# Fitting an antibody to a helix-hairpin-helix protein

Let's begin with the surface our antibody covers: an extended strand of loop, a short helix with acidic and hydrophobic side chains, the glycine-rich turn that follows it, and a patch near the C-terminus. It belongs to a helix-hairpin-helix domain-containing protein from Congzhengia.

Here is the target: MQNVNRSVIMQPENDVTFDQPQPEAVQSAVPQVININTATKEELMLLSGIGADKAEKIIEYREKEPFKKPKDITKVKGIGEKTYEALADKICVE

And here is the starting antibody Fv: VH: QVQLQQSGAEVKKPGSSVKVSCKASGGNFRNNDISWVRQAPGQGLEWMGGIAPYDGTANYAQKFQGRVTITADESTSTAYMELSSLRSEDTAVYYCAQSQQYIVVFEYWGKGTLVTVSS VL: SYVLTQPPSASGTPGQRVAISCSGSNSNDGLYPLHWYQQLPGAAPKLLIYSASNRASGVPDRFSGSNSGTSASLAISRLQSEDEADYYCAAYDQSSKRWVFGGGTKVTVL

Every structure and binding effect we discuss is computed, with nothing measured. Antibody residues carry HC or LC, for heavy or light chain, and are numbered sequentially along each chain; unprefixed residues are the target's. Each step is compared with the best design so far, the reference.

## Step 1: HC E107D/LC S51T

HC E107 hydrogen-bonds to S28 and rests against V30. LC S51 touches E42 and E43, bonding to the E42 backbone. For HC E107D/LC S51T, the predicted outcome is essentially no change in affinity, so the reference stays.

The aspartate keeps both contacts, while the threonine loses the hydrogen bond and lies against E42 and L46. The pose shifts, and gains and losses may simply cancel.

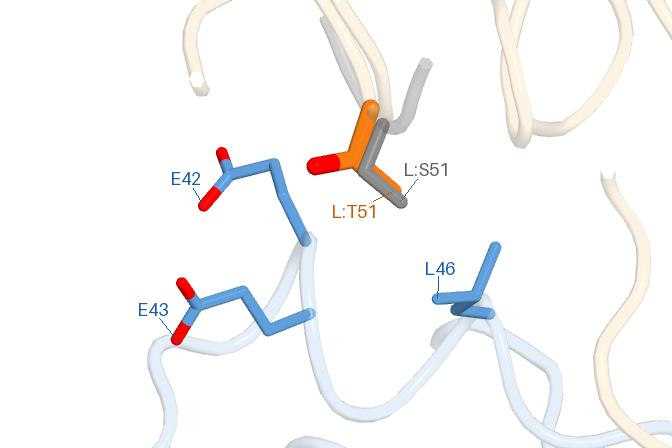
LC S51T beside E42, E43 and L46, with the old side chain gray, the new one orange and target residues blue. These views use one predicted model apiece and draw its polar contacts as dashes; the text goes by what most predictions agree on, which may be fewer bonds.

## Step 2: HC Q101K/LC Y32Q

HC Q101, in CDR-H3, only grazes K90, while LC Y32, in CDR-L1, lies against E42 and M45. Upon HC Q101K/LC Y32Q, the complex is predicted to form far more readily. This becomes our reference.

The lysine still grazes K90, and the glutamine just brushes M45. Elsewhere, HC E107 and LC S57 gain hydrogen bonds to the A29 backbone. Better seating along that loop may help, but we cannot credit either substitution alone.

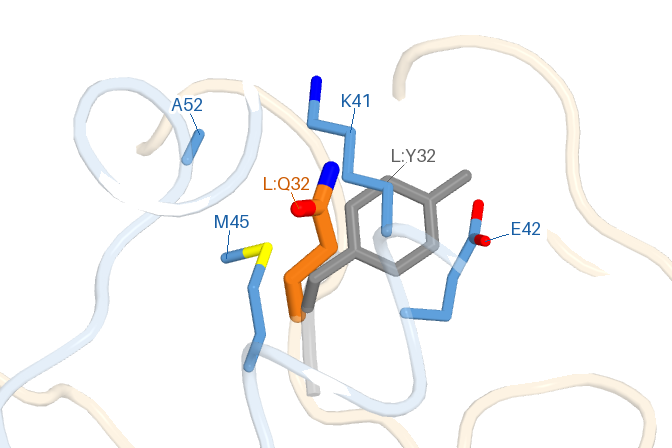
LC Y32Q with K41, E42, M45 and A52.

## Step 3: HC Q100Y/LC Q32Y

HC Q100 contacts the target's Q32 and hydrogen-bonds to K90 and the P31 backbone; LC Q32 brushes M45. It seems that tyrosines at both positions, placed in the reference, are strongly unfavorable to predicted binding.

LC Y32 regains its old contacts. In a shifted pose, HC Y100 meets V30 and bonds to the target's Q32, but no longer bridges P31 and K90. Losing that bridge, undoing the earlier light-chain change, or both could be responsible.

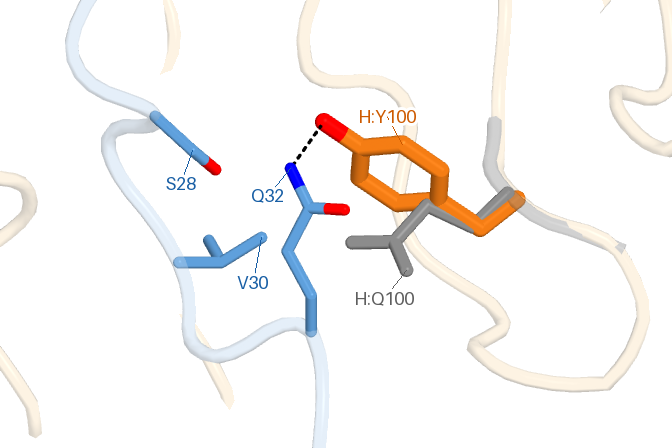
HC Q100Y near target S28, V30 and Q32, with the old binder laid onto the new pose.

## Step 4: HC E107N/LC Q94G

HC E107 bonds to S28 and A29 and touches V30. LC Q94, in CDR-L3, bonds to the backbone of M45, L47 and G49. The binder bearing HC E107N/LC Q94G falls far short of the reference in the predictions.

No reliable pose emerges, so we have no new contacts to read. Glycine has no side chain to reach into the target's turn, which is one plausible cost.

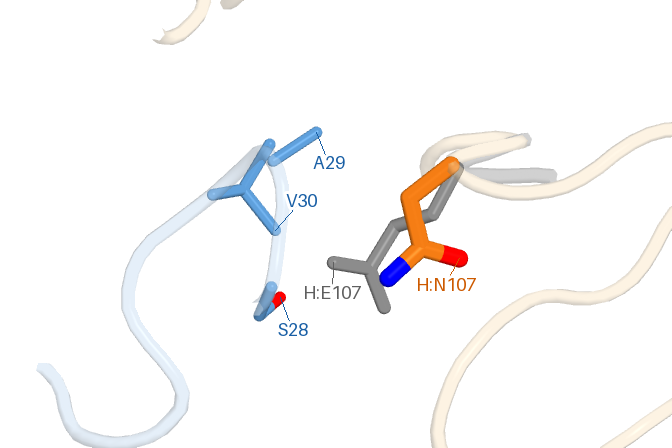
HC E107N overlaid on the earlier pose, beside S28, A29 and V30.

## Step 5: HC Y108W/LC H35W

Now consider two tryptophans. They replace HC Y108, which bonds to the Q27 backbone, and LC H35, which scarcely reaches L46. Should this pair be adopted, we expect the target to be held much more weakly.

The antibody cannot be placed with confidence. Either bulky ring might crowd the interface or disturb the antibody's own packing.

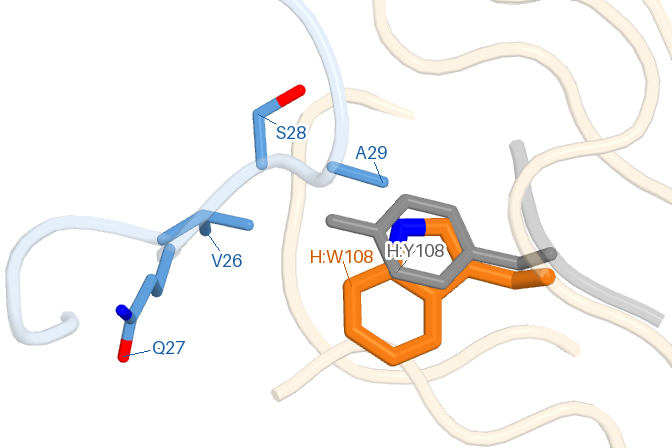
HC Y108W on the earlier pose, alongside V26 through A29.

## Step 6: LC L31D

Here an aspartate replaces LC L31, a CDR-L1 leucine with no consistent target contact. For LC L31D, the predicted outcome is a large loss of affinity, and the leucine stays.

The variant has no dependable pose. With no steady contact there to lose, the contacts do not explain this result.

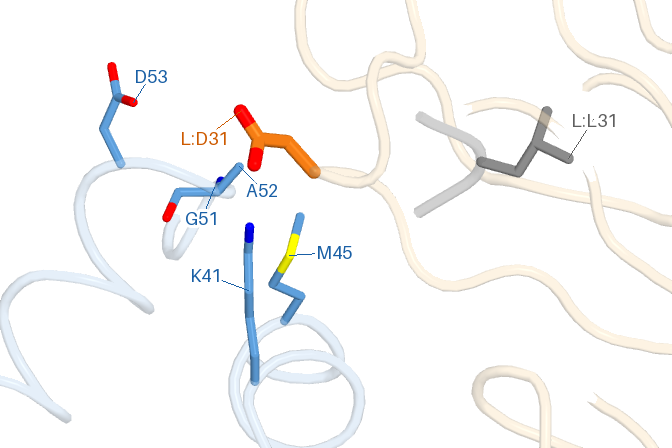
LC L31D on the earlier pose, near K41, M45, A52 and D53.

## Step 7: HC Y102G/LC N54R

HC Y102 leans on S48 and A86, and its backbone bonds to that of S48. LC N54, in CDR-L2, touches E43. Upon HC Y102G/LC N54R, the modelled complex forms more readily, and we carry both forward.

Glycine gives up the packing but keeps the backbone bond, while arginine forms a salt bridge with E43. That charge pairing is an attractive explanation, although the two substitutions are not tested apart.

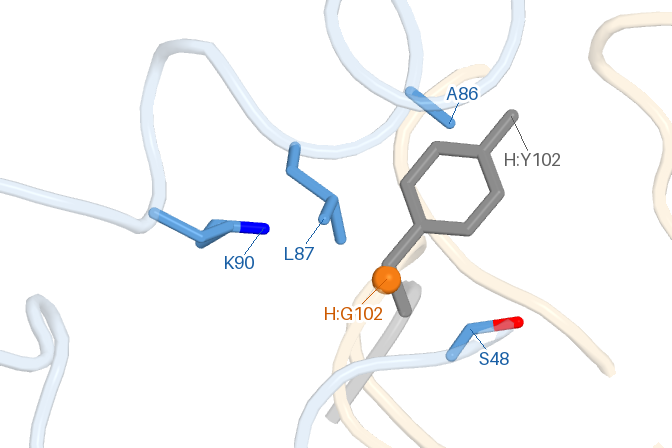
HC Y102G with S48, A86, L87 and K90.

## Step 8: HC V104P/HC E107D

HC V104 nestles against L46 and S48, sharing a backbone hydrogen bond with L46. HC E107 bonds to S28 and A29. Placed in the reference, HC V104P/HC E107D seems unfavorable to predicted binding.

Proline still touches L46, but the backbone bond disappears, as does the one between HC G102 and S48. The aspartate retains only its S28 bond. Proline lacks an amide hydrogen and restricts the backbone, so it is our likelier suspect.

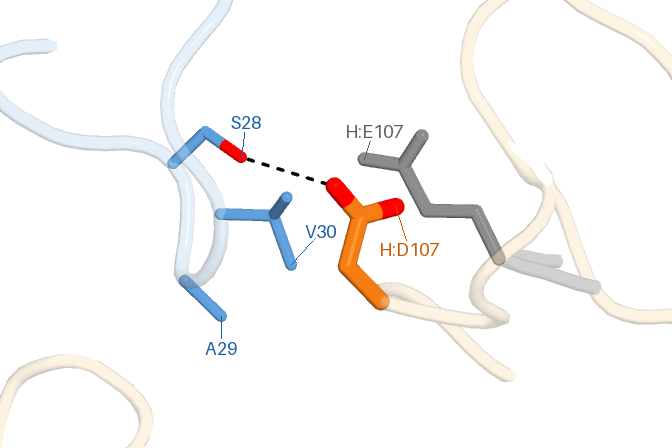
HC E107D beside S28, A29 and V30.

## Step 9: LC D29N/LC S51R

LC D29 lightly touches A52, and LC S51 now only skims E42, E43 and L46. The binder bearing LC D29N/LC S51R is predicted to underperform the reference by a wide margin.

You might expect arginine to suit two nearby glutamates, yet no trustworthy pose results. Perhaps there is too little room, though the asparagine could also contribute.

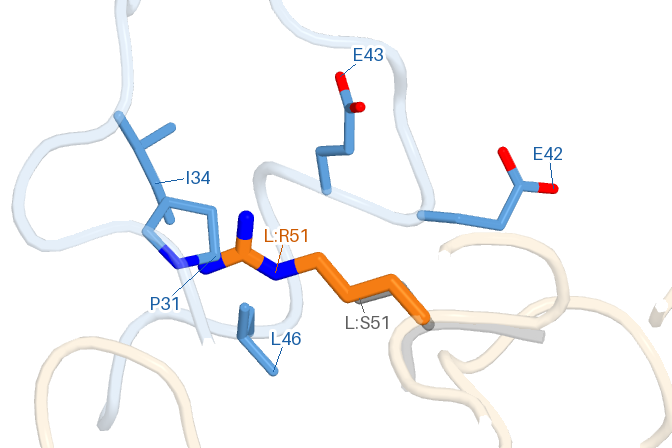
LC S51R on the earlier pose, among P31, I34, E42, E43 and L46.

## Step 10: LC L31D

We return to LC L31D, with the leucine still making no regular contact. Should it be adopted now, the target is predicted to be held more tightly. It joins the reference.

The aspartate makes only glancing contact with K41, M45 and A52, and LC S51 settles against L46. Attraction to K41 may help, but cannot by itself explain the opposite result in step 6. The backgrounds differ only by HC Y102G/LC N54R, so this substitution's effect appears to depend on its context.

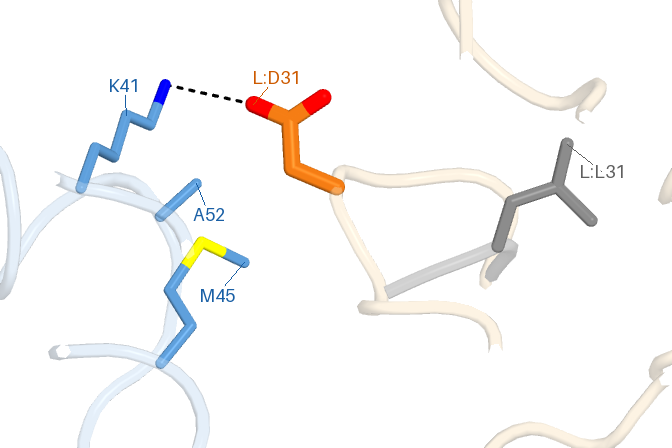
LC L31D near K41, M45 and A52, with the old binder laid onto the new pose.

## Step 11: HC E107T/LC H35I

In this reference, HC E107 rests on V30 and LC H35 just reaches L46. For HC E107T/LC H35I, the prediction is a large loss of affinity.

Threonine merely skims A29 and V30, and isoleucine has no lasting contact. HC Q100 loses its bond to K90, although the HC K101 backbone gains one. Looser packing may contribute, but these modest changes hardly explain so large an effect.

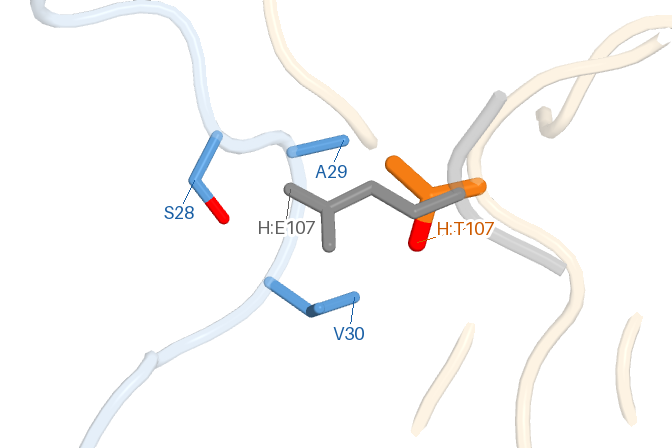
HC E107T with S28, A29 and V30.

## Step 12: LC L34I

LC L34 sits in CDR-L1 without consistently touching the target. Upon LC L34I, the complex is predicted to form about as readily, and we keep the leucine.

The pose shifts, but isoleucine makes no steady contact either. Exchanging similar hydrophobic side chains here probably changes little that the target sees.

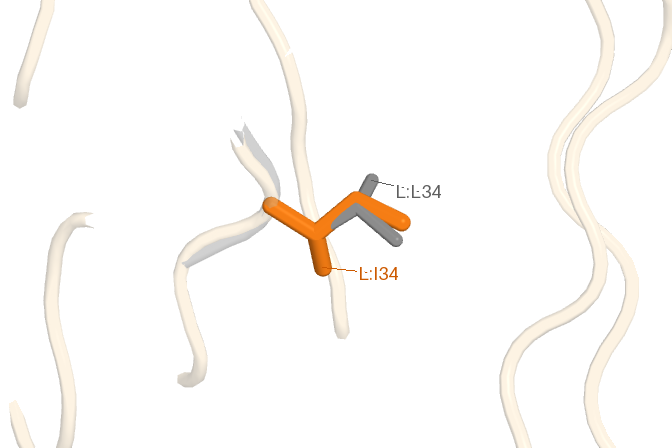
LC L34I, with the old binder laid onto the new pose and no target residue close enough to draw.

## Step 13: HC I103E/HC E107Y

Back in CDR-H3, HC I103 lies against K90 and HC E107 against V30. It seems that HC I103E/HC E107Y, in the reference, is highly unfavorable to computed binding.

The pose is too uncertain to interpret. Glutamate could in principle pair with K90, but isoleucine may be using the lysine's hydrocarbon stem, in surroundings where burying a charge is costly. The tyrosine's bulk is another possibility.

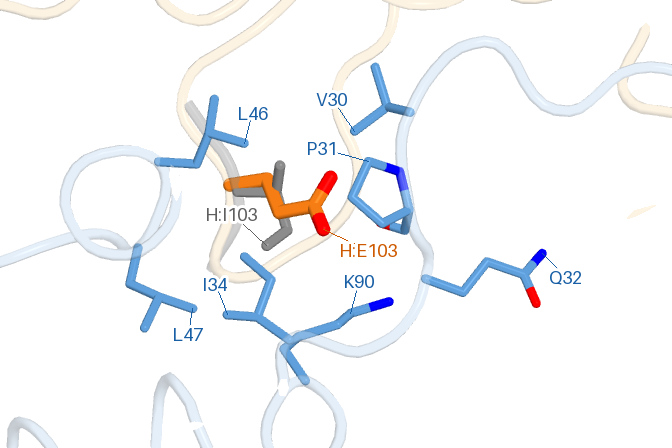
HC I103E on the earlier pose, with I34, L46, L47 and K90.

## Step 14: HC I103K/LC R54W

This time lysine replaces HC I103 beside K90, and tryptophan replaces LC R54, the salt-bridge partner of E43. The binder bearing this pair greatly underperforms the reference in the predictions.

Again, we get no convincing pose. Lysine could repel K90, and tryptophan cannot form the salt bridge. Both charges at HC position 103 fare poorly, suggesting a hydrophobic preference, though each comes with a second substitution.

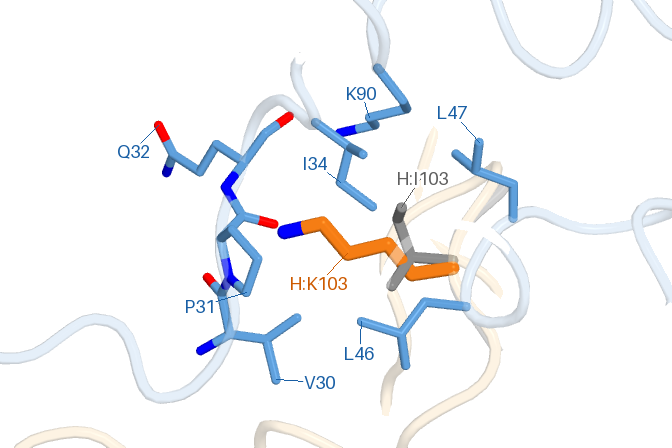
HC I103K on the earlier pose, near I34, L46, L47 and K90.

## Step 15: HC I103A/HC V104S

Here two neighbors shrink: HC I103, against K90, and HC V104, against L46 and S48. Should HC I103A/HC V104S be adopted, the target is expected to be held far more weakly.

The pose shifts, with alanine touching L46 and K90. Serine keeps the backbone bond to L46 and adds another hydrogen bond there, but loses valine's packing. Extra polar contact apparently cannot replace the hydrophobic bulk of this pair.

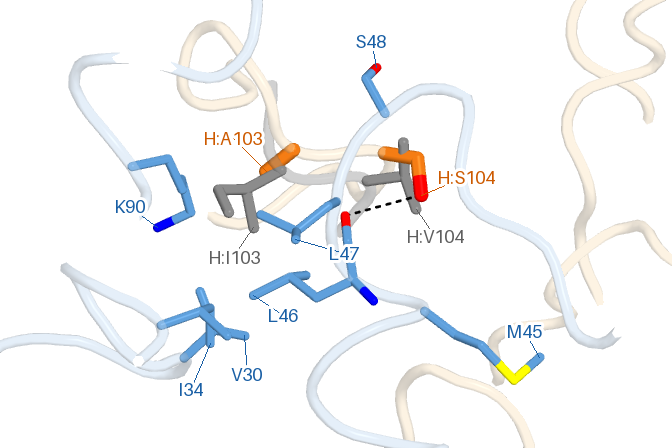
HC I103A/HC V104S with V30, L46, S48 and K90.

## Step 16: LC D29I/LC K97A

Neither LC D29, in CDR-L1, nor LC K97, in CDR-L3, has a persistent target contact in this reference. For LC D29I/LC K97A, the predicted outcome is a gain of affinity, and both are carried forward.

The replacements make no steady contact either. Elsewhere, LC Y50 gains a bond to S28 and LC R55 meets Q27, while LC S51 loses contacts. The effect is presumably indirect, perhaps through loop shape.

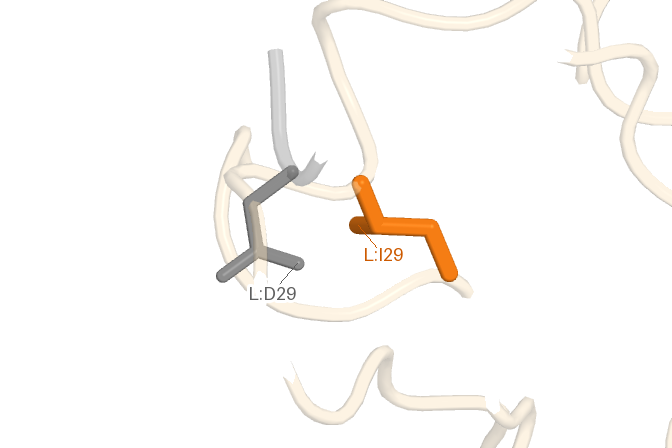
LC D29I, with the old binder laid onto the new pose and no target residue near enough to show.

## Step 17: HC V105L/LC Q94Y

HC V105 contacts V30 and L46. LC Q94 lies along G49 to G51, bonding to the backbone of M45, L47, G49 and I50. Upon HC V105L/LC Q94Y, the modelled complex forms less readily, so the reference stands.

Leucine keeps valine's partners, but tyrosine loses the M45 and I50 bonds. The pose shifts, and HC Q100 loses its bonds to P31 and K90. Glutamine's amide, with separate donor and acceptor groups, probably fits the turn better.

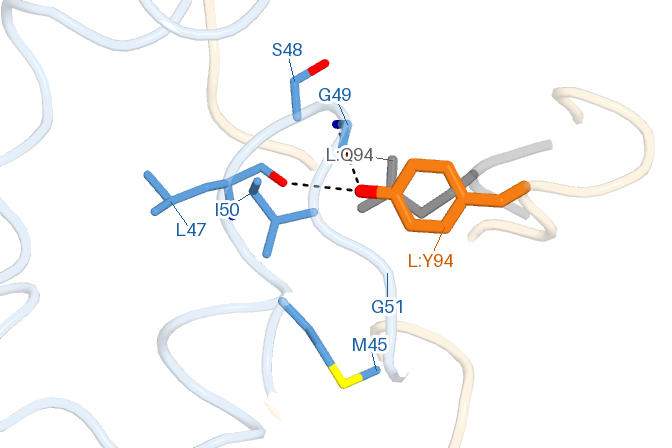
LC Q94Y beside M45 and L47 through G51, with the old binder laid onto the new pose.

## What this target asks of a binder

The best design carries HC Q101K/Y102G and LC D29I/L31D/Y32Q/N54R/K97A. It is predicted to bind far better than the start, with a confidently modelled interface.

Here is its sequence: VH: QVQLQQSGAEVKKPGSSVKVSCKASGGNFRNNDISWVRQAPGQGLEWMGGIAPYDGTANYAQKFQGRVTITADESTSTAYMELSSLRSEDTAVYYCAQSQKGIVVFEYWGKGTLVTVSS VL: SYVLTQPPSASGTPGQRVAISCSGSNSNIGDQPLHWYQQLPGAAPKLLIYSASRRASGVPDRFSGSNSGTSASLAISRLQSEDEADYYCAAYDQSSARWVFGGGTKVTVL

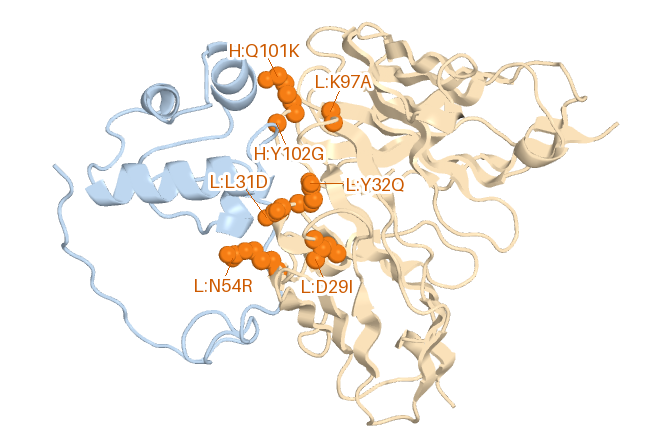
The whole final complex, with the target pale blue, the binder pale orange and side chains that differ from the start as orange spheres.

So what do the predictions favor? At the center, they favor hydrophobic side chains at HC 103 to 105, against K90, L46 and V30, with backbone bonds from HC 102 and 104 to S48 and L46. Glycine suffices at HC 102. Around that center, they favor glutamine at LC 94 for the turn's backbone, glutamine at HC 100 to bridge P31 and K90, and arginine at LC 54 opposite E43. LC Y50 and LC R55, never varied, line the extended loop.

Most substitutions come in pairs, so the warnings are provisional. The predictions discourage charging or shrinking the hydrophobic center, interrupting its backbone bonds with proline, and putting large side chains at LC 35 or LC 51. No replacement of HC E107 appears in an improved design. And they favor aspartate at LC 31 only in the later background, so judge each substitution in the design that will carry it.